# Swapping side chains on a minibinder for ribonuclease P protein

The target is the protein component of ribonuclease P from Acidithrix.

Target sequence: MAELLFQRELIVDSIRESKDFQEVRNLGKRSRKQCLALSYLNKGSELSIGMAVPRKVGKAHVRNKIRRRVREIFRSREDAIGSGMYVISVYPGAHLLSYDDLKEMLEDLIEIVKKKAMA

Starting minibinder: QQQEEGEEISEEASARFSLAFYRTFDSNPEMTLEEAKELTRRLAEELGNQAFVPIYFEMAPDLIRDRQQEQQ

The predicted pose of the binder on its target:
């Protein structure tokens, strides 16, 4: 129980300010695979995420399901992902991905953008 | 009057459209905005569903910009 609360409070933080969101978009490394894109900036000591899930992707409950699944994937992989700021962007079609497909695509994109940031 | 088949067709149509679009777009790294719009029009005709044209037309410039940033 304490470990779950600790993970929830420490694992994933939300990018709240538009300037931080823009900073990741402008300075971060980016990659896209189908309807999913990821931007990454190696900044900060914690793992934080922002999400761009525009209305054209679907209705509110669809968009909220995508957000919840993305947060859970990042939470479940915190040790492998590590610190930094990530912006996840989705395009039409994202609601059709299974949870496992979404997870695999995010893991692939994370690996790509982190390699780009190290080069 | 709309039939309940409209919702089922819409979900299947969305999947077929999405798969076809992204496979072609991702396989053609030099696709221009106008070519992406033409791809959208062609898929709408082939799949018999014009409802996706405005959605993908609105998205296409974002994908082109995204691709340019990805190359940076």
């Amino acid at each position: 129980m304490a470990e779950l609360l600790f993970q929830r409070e420490l694992i994933v933080d939300s990018i709240r300010e538009s300037k931080d969101f823009q900073e990741v978009r402008n300075l971060g490394k980016r990659s896209r695979k189908q309807c999913l894109a990821l931007s990454y900036l190696n900044k900060g000591s914690e793992l934080s995420i922002g999400m761009a899930v525009p209305r054209k992707v679907g209705k509110a409950h669809v968009r909220n399901k995508i957000r919840r699944r993305v947060r859970e994937i990042f939470r479940s992989r915190e040790d492998a992902i590590g610190s930094g700021m990530y912006v996840i962007s989705v395009y039409p079609g994202a609601h059709l991905l299974s949870y496992d497909d979404l997870k695999e695509m995010l893991e692939d994109l994370i690996e790509i953008v982190k390699k780009k940031a190290m080069a | 009057q709309q039939q309940e088949e409209g919702e089922e067709i819409s979900e299947e149509a969305s999947a077929r459209f999405s798969l076809a679009f992204y496979r072609t777009f991702d396989s053609n790294p030099e696709m221009t905005l106008e070519e992406a719009k033409e791809l959208t029009r062609r898929l709408a005709e082939e799949l018999g569903n014009q409802a996706f044209v405005p959605i993908y037309f609105e998205m296409a410039p974002d994908l082109i910009r995204d691709r340019q940033q990805e190359q940076q």

Every structure and every change in binding described here comes from computation, with nothing measured in the lab.

## Trial 1: Q72D

The binder's last residue, Q72, sits in a loop and only grazes the target's K29. Swapping it for aspartate comes out behind in the prediction, so the starting design remains the incumbent, the best so far. D72 makes no lasting contact with the target. An acid near a lysine might seem attractive, but no salt bridge forms, and the contacts offer little explanation for the loss.

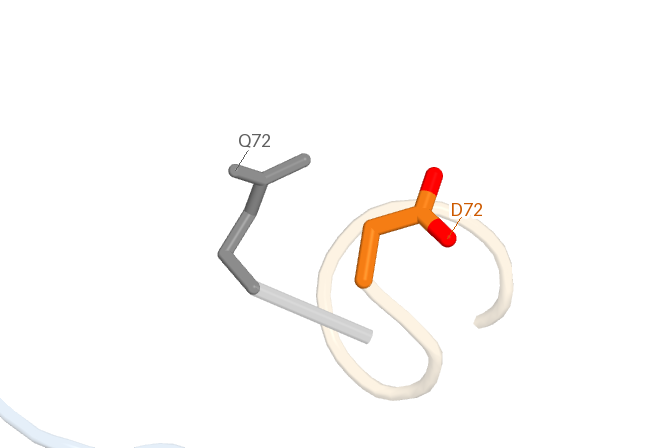
Q72D, with no target residue near enough to draw; close-ups show the old side chain in gray, the new one in orange and target residues in blue. In every panel, a dashed line is a polar contact in that particular model; some don't hold up in repeat predictions, and the text doesn't count them.

## Trial 2: M59Y

M59, on the binder's third helix, rests against the target's K56, Y91 and P92. Tyrosine here is computed to be unfavorable. The ring keeps those contacts and adds the target's P54, but the salt bridge to K56 passes from the binder's D62 to its E58. The bulkier, stiffer side chain may disturb its neighbors more than the added packing is worth.

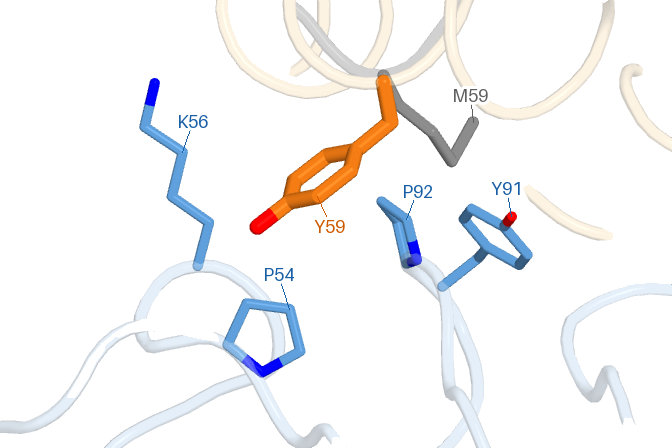
M59Y beside the target's P54, K56, Y91 and P92.

## Trial 3: D26K+Q69L

D26, on the binder's first helix, forms a salt bridge with the target's R32 and a hydrogen bond to the backbone of Q34. Q69, on the third helix, just brushes the target's R30. The pair of swaps comes out far behind in the prediction, and the binder can no longer be placed reliably. Putting a positive charge beside R32 is the obvious suspect, though neither swap is tested alone.

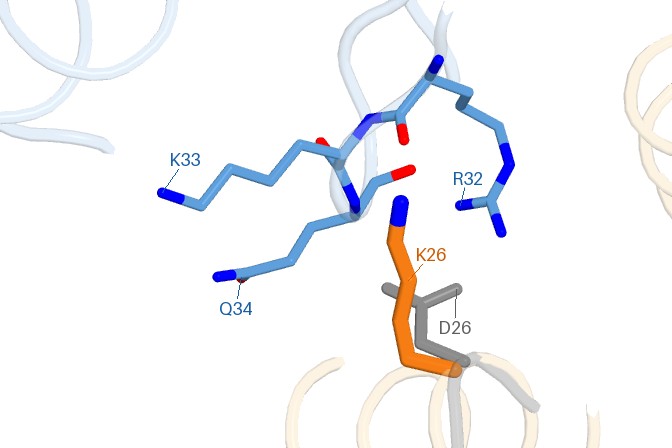
D26K, with the variant laid onto the earlier design's pose, near the target's R32, K33 and Q34.

## Trial 4: Y22R

The binder's Y22, on the first helix, lies against the target's Q34 and C35 and hydrogen-bonds to the backbone of P92. Arginine is computed to be strongly unfavorable, leaving the binding mode uncertain. It can donate hydrogen bonds, but it probably cannot reproduce the fit of a rigid ring tipped with a hydroxyl, and it brings positive charge to an already basic surface.

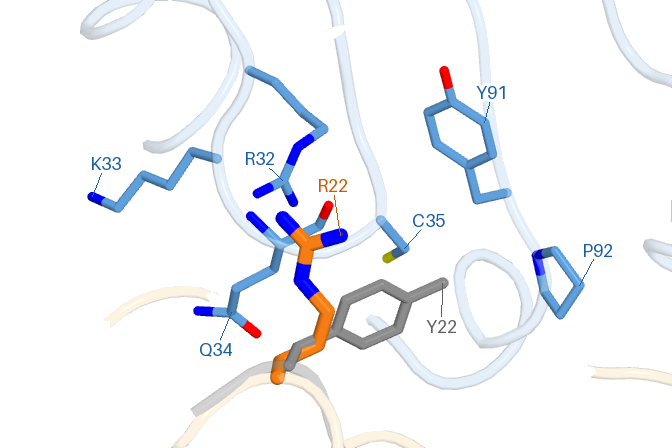
Y22R, overlaid on the earlier design's pose, among the target's R32, Q34, C35, Y91 and P92.

## Trial 5: I55T+E58D

Both positions are on the binder's third helix, where I55 leans on the target's P92 and E58 makes only glancing contact with K56. This variant comes out ahead in the prediction and becomes the incumbent.

T55 still sits against P92, although the binder's Y56 loses its contact with that proline. D58 now forms a salt bridge with the target's K56, as D62 already does. The shorter acid may hold its charge in a better spot for the lysine, but the swaps arrive together and either could contribute.

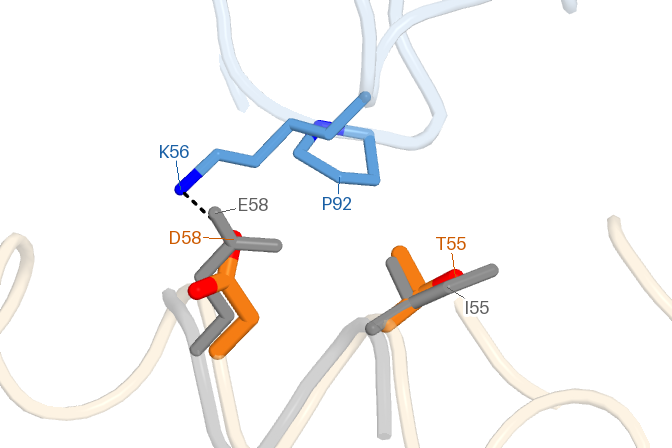
I55T+E58D next to the target's K56 and P92.

## Trial 6: S18H

S18, on the binder's first helix, is at the edge of contact with the target's P92, G93 and L96. With histidine in its place, the design falls behind the incumbent in the prediction. H18 packs against those same residues, and the binder's E11 reaches L96, so the contacts alone do not account for the result. Perhaps partly burying a polar ring costs more than filling the gap returns.

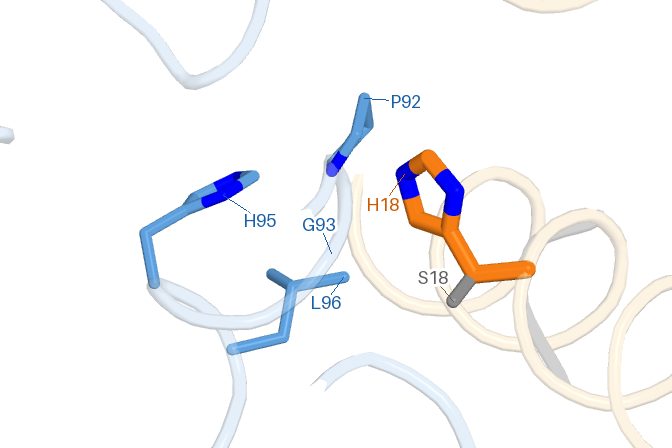
S18H with the target's P92, G93, H95 and L96.

## Trial 7: D62Y+Q69N

On the binder's third helix, D62 pairs with the target's K56, while Q69 only skims R30. Together these swaps are computed to be highly unfavorable, and no dependable pose emerges. Tyrosine removes the charge that attracted K56 and adds considerable bulk, either of which could hurt. A contribution from N69 cannot be excluded.

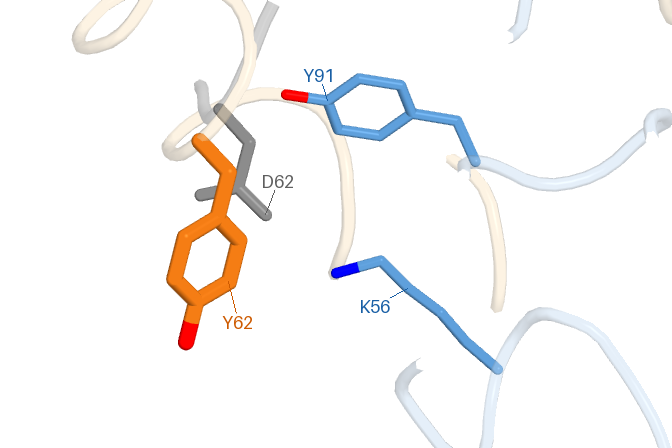
D62Y near the target's K56 and Y91.

## Trial 8: M59Y+L63Q

In the incumbent, M59 covers the target's Y91 and P92, and L63, a helical turn along, lies against R32 and Y91. The prediction puts this variant far behind, with no trustworthy position on the target. M59Y already lost ground alone in the starting design. Making position 63 polar as well plausibly spoils the nonpolar patch that meets Y91.

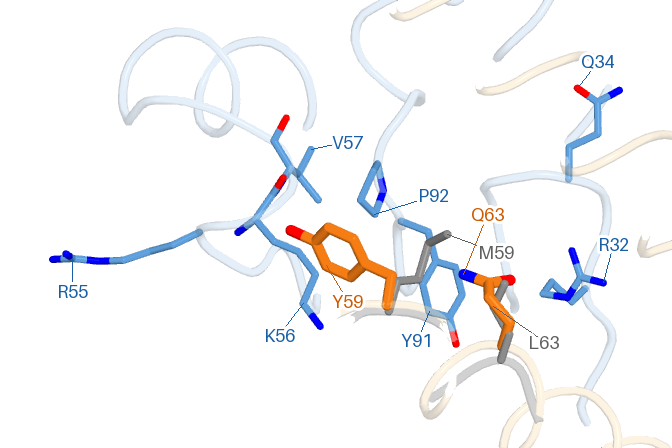
M59Y+L63Q, superimposed on the earlier design's pose, with target residues including R32, K56, Y91 and P92.

## Trial 9: S18A+T55I

The binder's S18 lightly touches the target's P92, G93 and L96, and T55 rests on P92. Trimming the first to alanine and returning the second to isoleucine comes out behind in the prediction.

A18 only grazes G93, and I55 keeps the P92 contact. The binder's Y56 regains P92 and its E11 meets L96, so added packing again fails to help. Threonine may suit position 55 better, or the serine hydroxyl may matter at 18; this trial cannot separate the two.

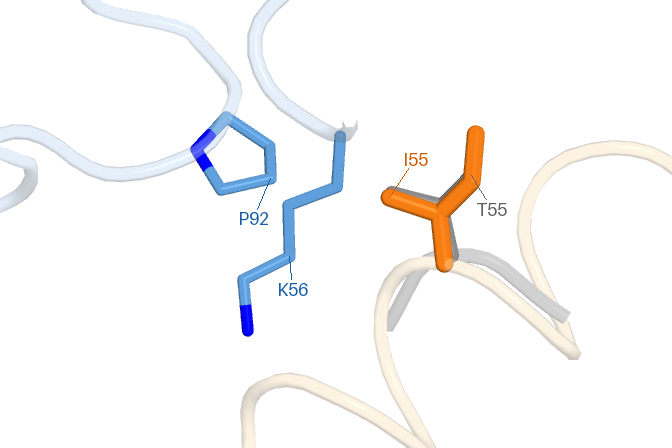
T55I beside the target's K56 and P92.

## Trial 10: E70Q

E70, near the end of the binder's third helix, lies along the target's S31 and R32. It hydrogen-bonds to the backbone of R32, and its own backbone bonds to K116. Glutamine, nearly identical in shape, is computed to be very unfavorable.

Q70 gives up those interactions and rests on the target's R30, while the binder's D66 loses its hydrogen bond to the target's Y91. The carboxylate seems to pin this end of the helix to the target's strand in a way that a neutral amide cannot.

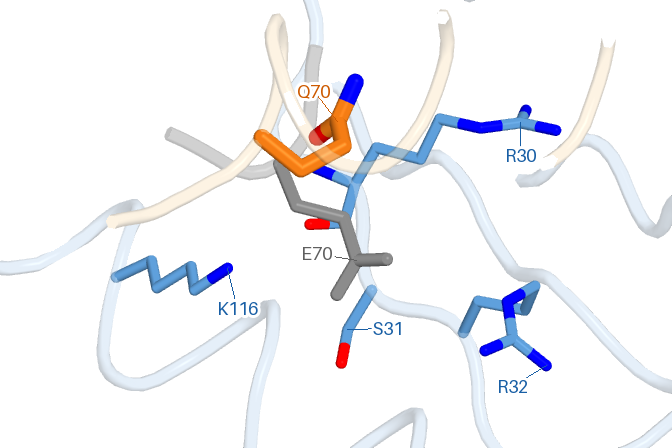
E70Q among the target's R30, S31, R32 and K116.

## Trial 11: Q50E

Q50 belongs to the binder's third helix and has no persistent contact with the target. Glutamate comes out level in the prediction, and the incumbent stays. E50 makes no steady contact either, which suggests that extra negative charge does little without a partner close by.

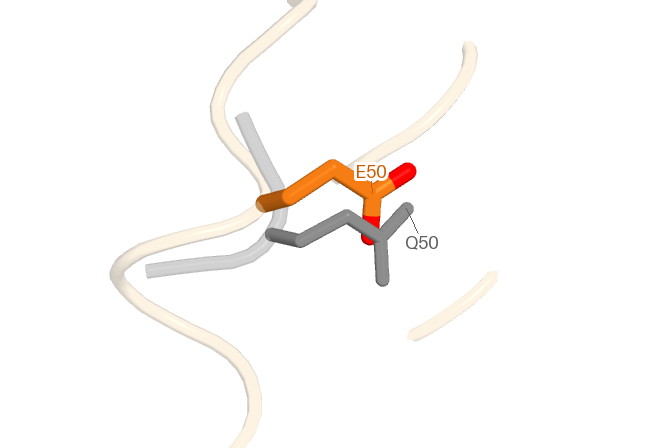
Q50E, with no target residue close enough to be drawn.

## Trial 12: L63I

The binder's L63 nestles against the target's R32 and Y91. Its isomer, isoleucine, is computed to be about neutral and is not carried forward. I63 keeps the same partners, while the binder's E11, Y56 and D66 gain packing against the target's L96, P92 and Y91, respectively. The site appears to accept either branching pattern in a nonpolar side chain of this size.

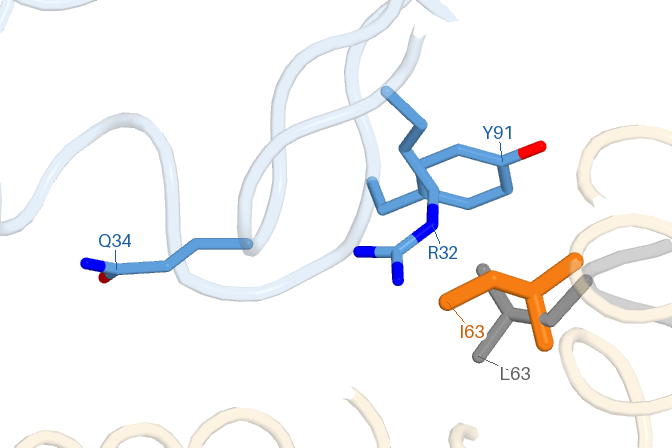
L63I with the target's R32, Q34 and Y91.

## Trial 13: S14E

S14, on the binder's first helix, touches the target's L96. Here glutamate is computed to be favorable, and it joins T55 and D58 in a new incumbent.

E14 keeps the L96 contact and adds a hydrogen bond to the target's H95, while the binder's Y56 returns to P92. The longer side chain probably does two jobs, laying its carbon stem against the leucine and offering its carboxylate to the histidine.

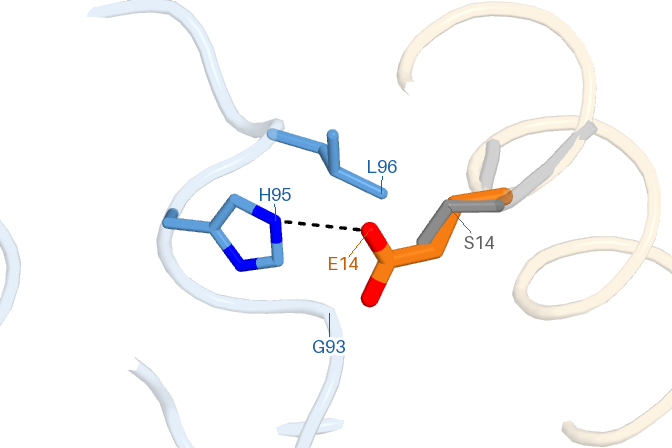
S14E next to the target's G93, H95 and L96.

## Trial 14: Q69R

In this incumbent, the binder's Q69 lies against the target's R30 and hydrogen-bonds to the backbone of R25. Arginine comes out neither ahead nor behind in the prediction, so glutamine stays. R69 retains those interactions and also bonds to the backbone of the target's G28. Any benefit may be canceled by placing a positive charge near the target's arginines.

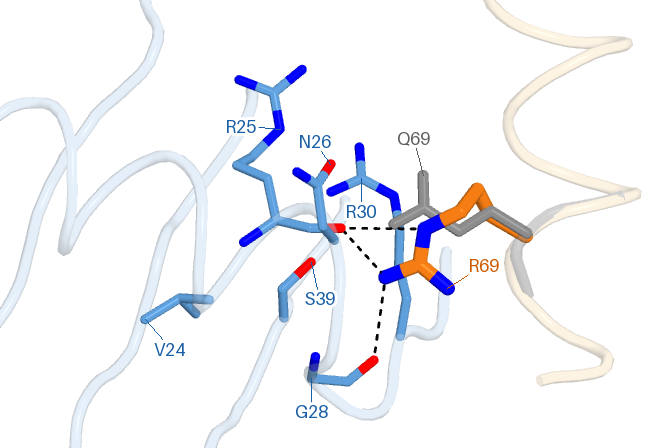
Q69R near target residues including R25, G28 and R30.

## Trial 15: T55V+E70Q

The binder's T55 sits on the target's P92. E70 packs along the target's S31 and R32, with hydrogen bonds to S31, the R32 backbone and, through its own backbone, K116. The combination comes out behind in the prediction.

V55 holds on to P92, but Q70 again shifts to R30. The binder's D66 loses its bond to Y91, and Q69 lets go of R25 and R30. Since E70Q caused similar disruption alone, it is the likelier cause, and the effect of valine remains unclear.

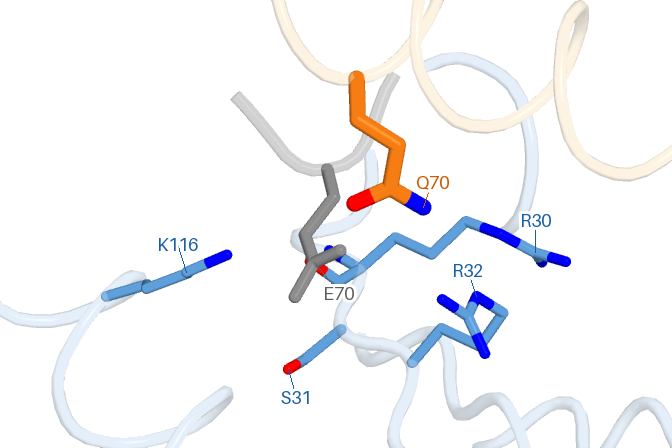
E70Q with the target's R30, S31, R32 and K116.

## Trial 16: D62G

The binder's D62 makes a salt bridge with the target's K56. Removing the side chain is computed to be unfavorable. G62 has only a faint contact with the target's Y91, and the binder's D58 apparently cannot make up for the missing bridge. Glycine also tends to destabilize helices, which may add to the cost.

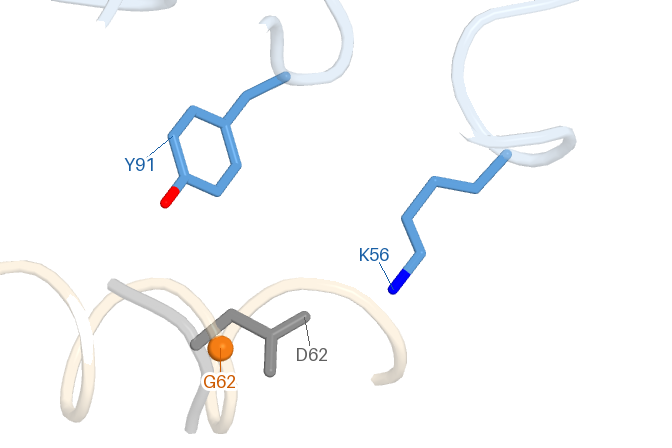
D62G beside the target's K56 and Y91.

## Trial 17: Y22F

The binder's Y22 packs against the target's Q34 and C35, with its hydroxyl bonded to the backbone of P92. Phenylalanine, which lacks only that hydroxyl, lands far behind in the prediction. F22 still lies against Q34 and C35 and even picks up the target's Y91, but the hydrogen bond is gone. With the ring preserved, that bond looks like a major part of what tyrosine provides.

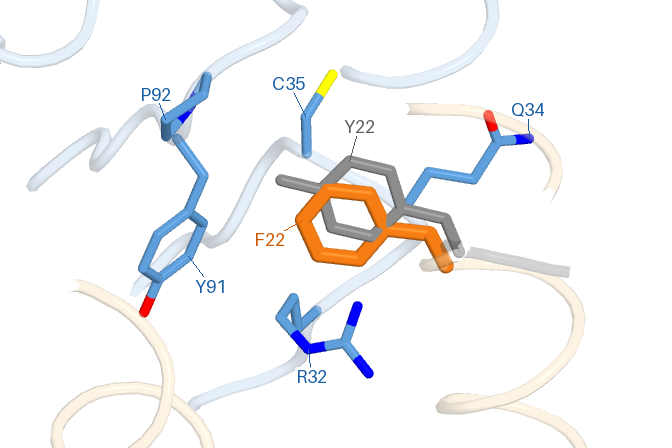
Y22F among the target's R32, Q34, C35, Y91 and P92.

## Trial 18: Y22V

Valine now replaces the same binder tyrosine, with its contacts to the target's Q34, C35 and P92. The swap is computed to be severely unfavorable, and the model finds no convincing pose. Valine has neither ring nor hydroxyl and is probably too short to span the gap. Like arginine and phenylalanine, it points to a site that needs both tyrosine's shape and its polar tip.

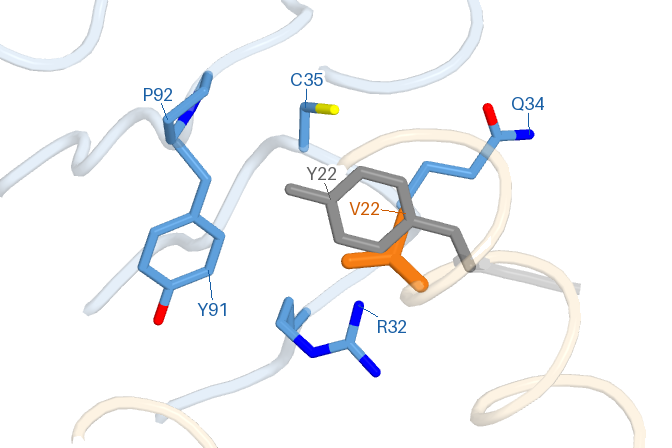
Y22V with the target's R32, Q34, C35, Y91 and P92.

## The final design

The best design carries S14E+I55T+E58D. It comes out far ahead of the start in the prediction, and its interface is modelled with confidence.

Final sequence: QQQEEGEEISEEAEARFSLAFYRTFDSNPEMTLEEAKELTRRLAEELGNQAFVPTYFDMAPDLIRDRQQEQQ

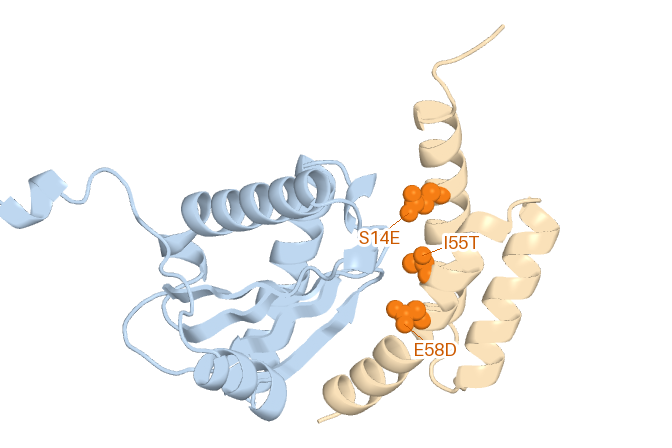
The final complex, with the target in pale blue, the binder in pale orange and the side chains that differ from the start as orange spheres.

## What this target wants

The predictions favor acidic side chains with specific partners. The binder's D26 meets the target's R32, D58 and D62 meet K56, and D66 meets R30 and Y91, although D66 is never varied. E70 bonds to the S31–R32 strand, and E14 reaches H95. Acids added at binder positions 50 and 72, with no steady partner, bring no predicted gain.

They also favor tyrosine at binder position 22, where its hydroxyl reaches the target's P92 backbone. Moderately sized nonpolar side chains suit the surface around the target's Y91: methionine at binder position 59, and leucine or isoleucine at 63. The best design keeps a small serine at 18 and threonine at 55, while 69 tolerates glutamine or arginine.

The swaps to avoid, by these predictions, are those that replace Y22, neutralize E70, remove the acid at 62 or put larger rings at 18 or 59. Reversing the charge at 26 and making 63 polar also look risky, though each is seen only alongside another swap. On this surface, additional packing is a poor guide, and well-placed hydrogen bonds and salt bridges appear to matter more.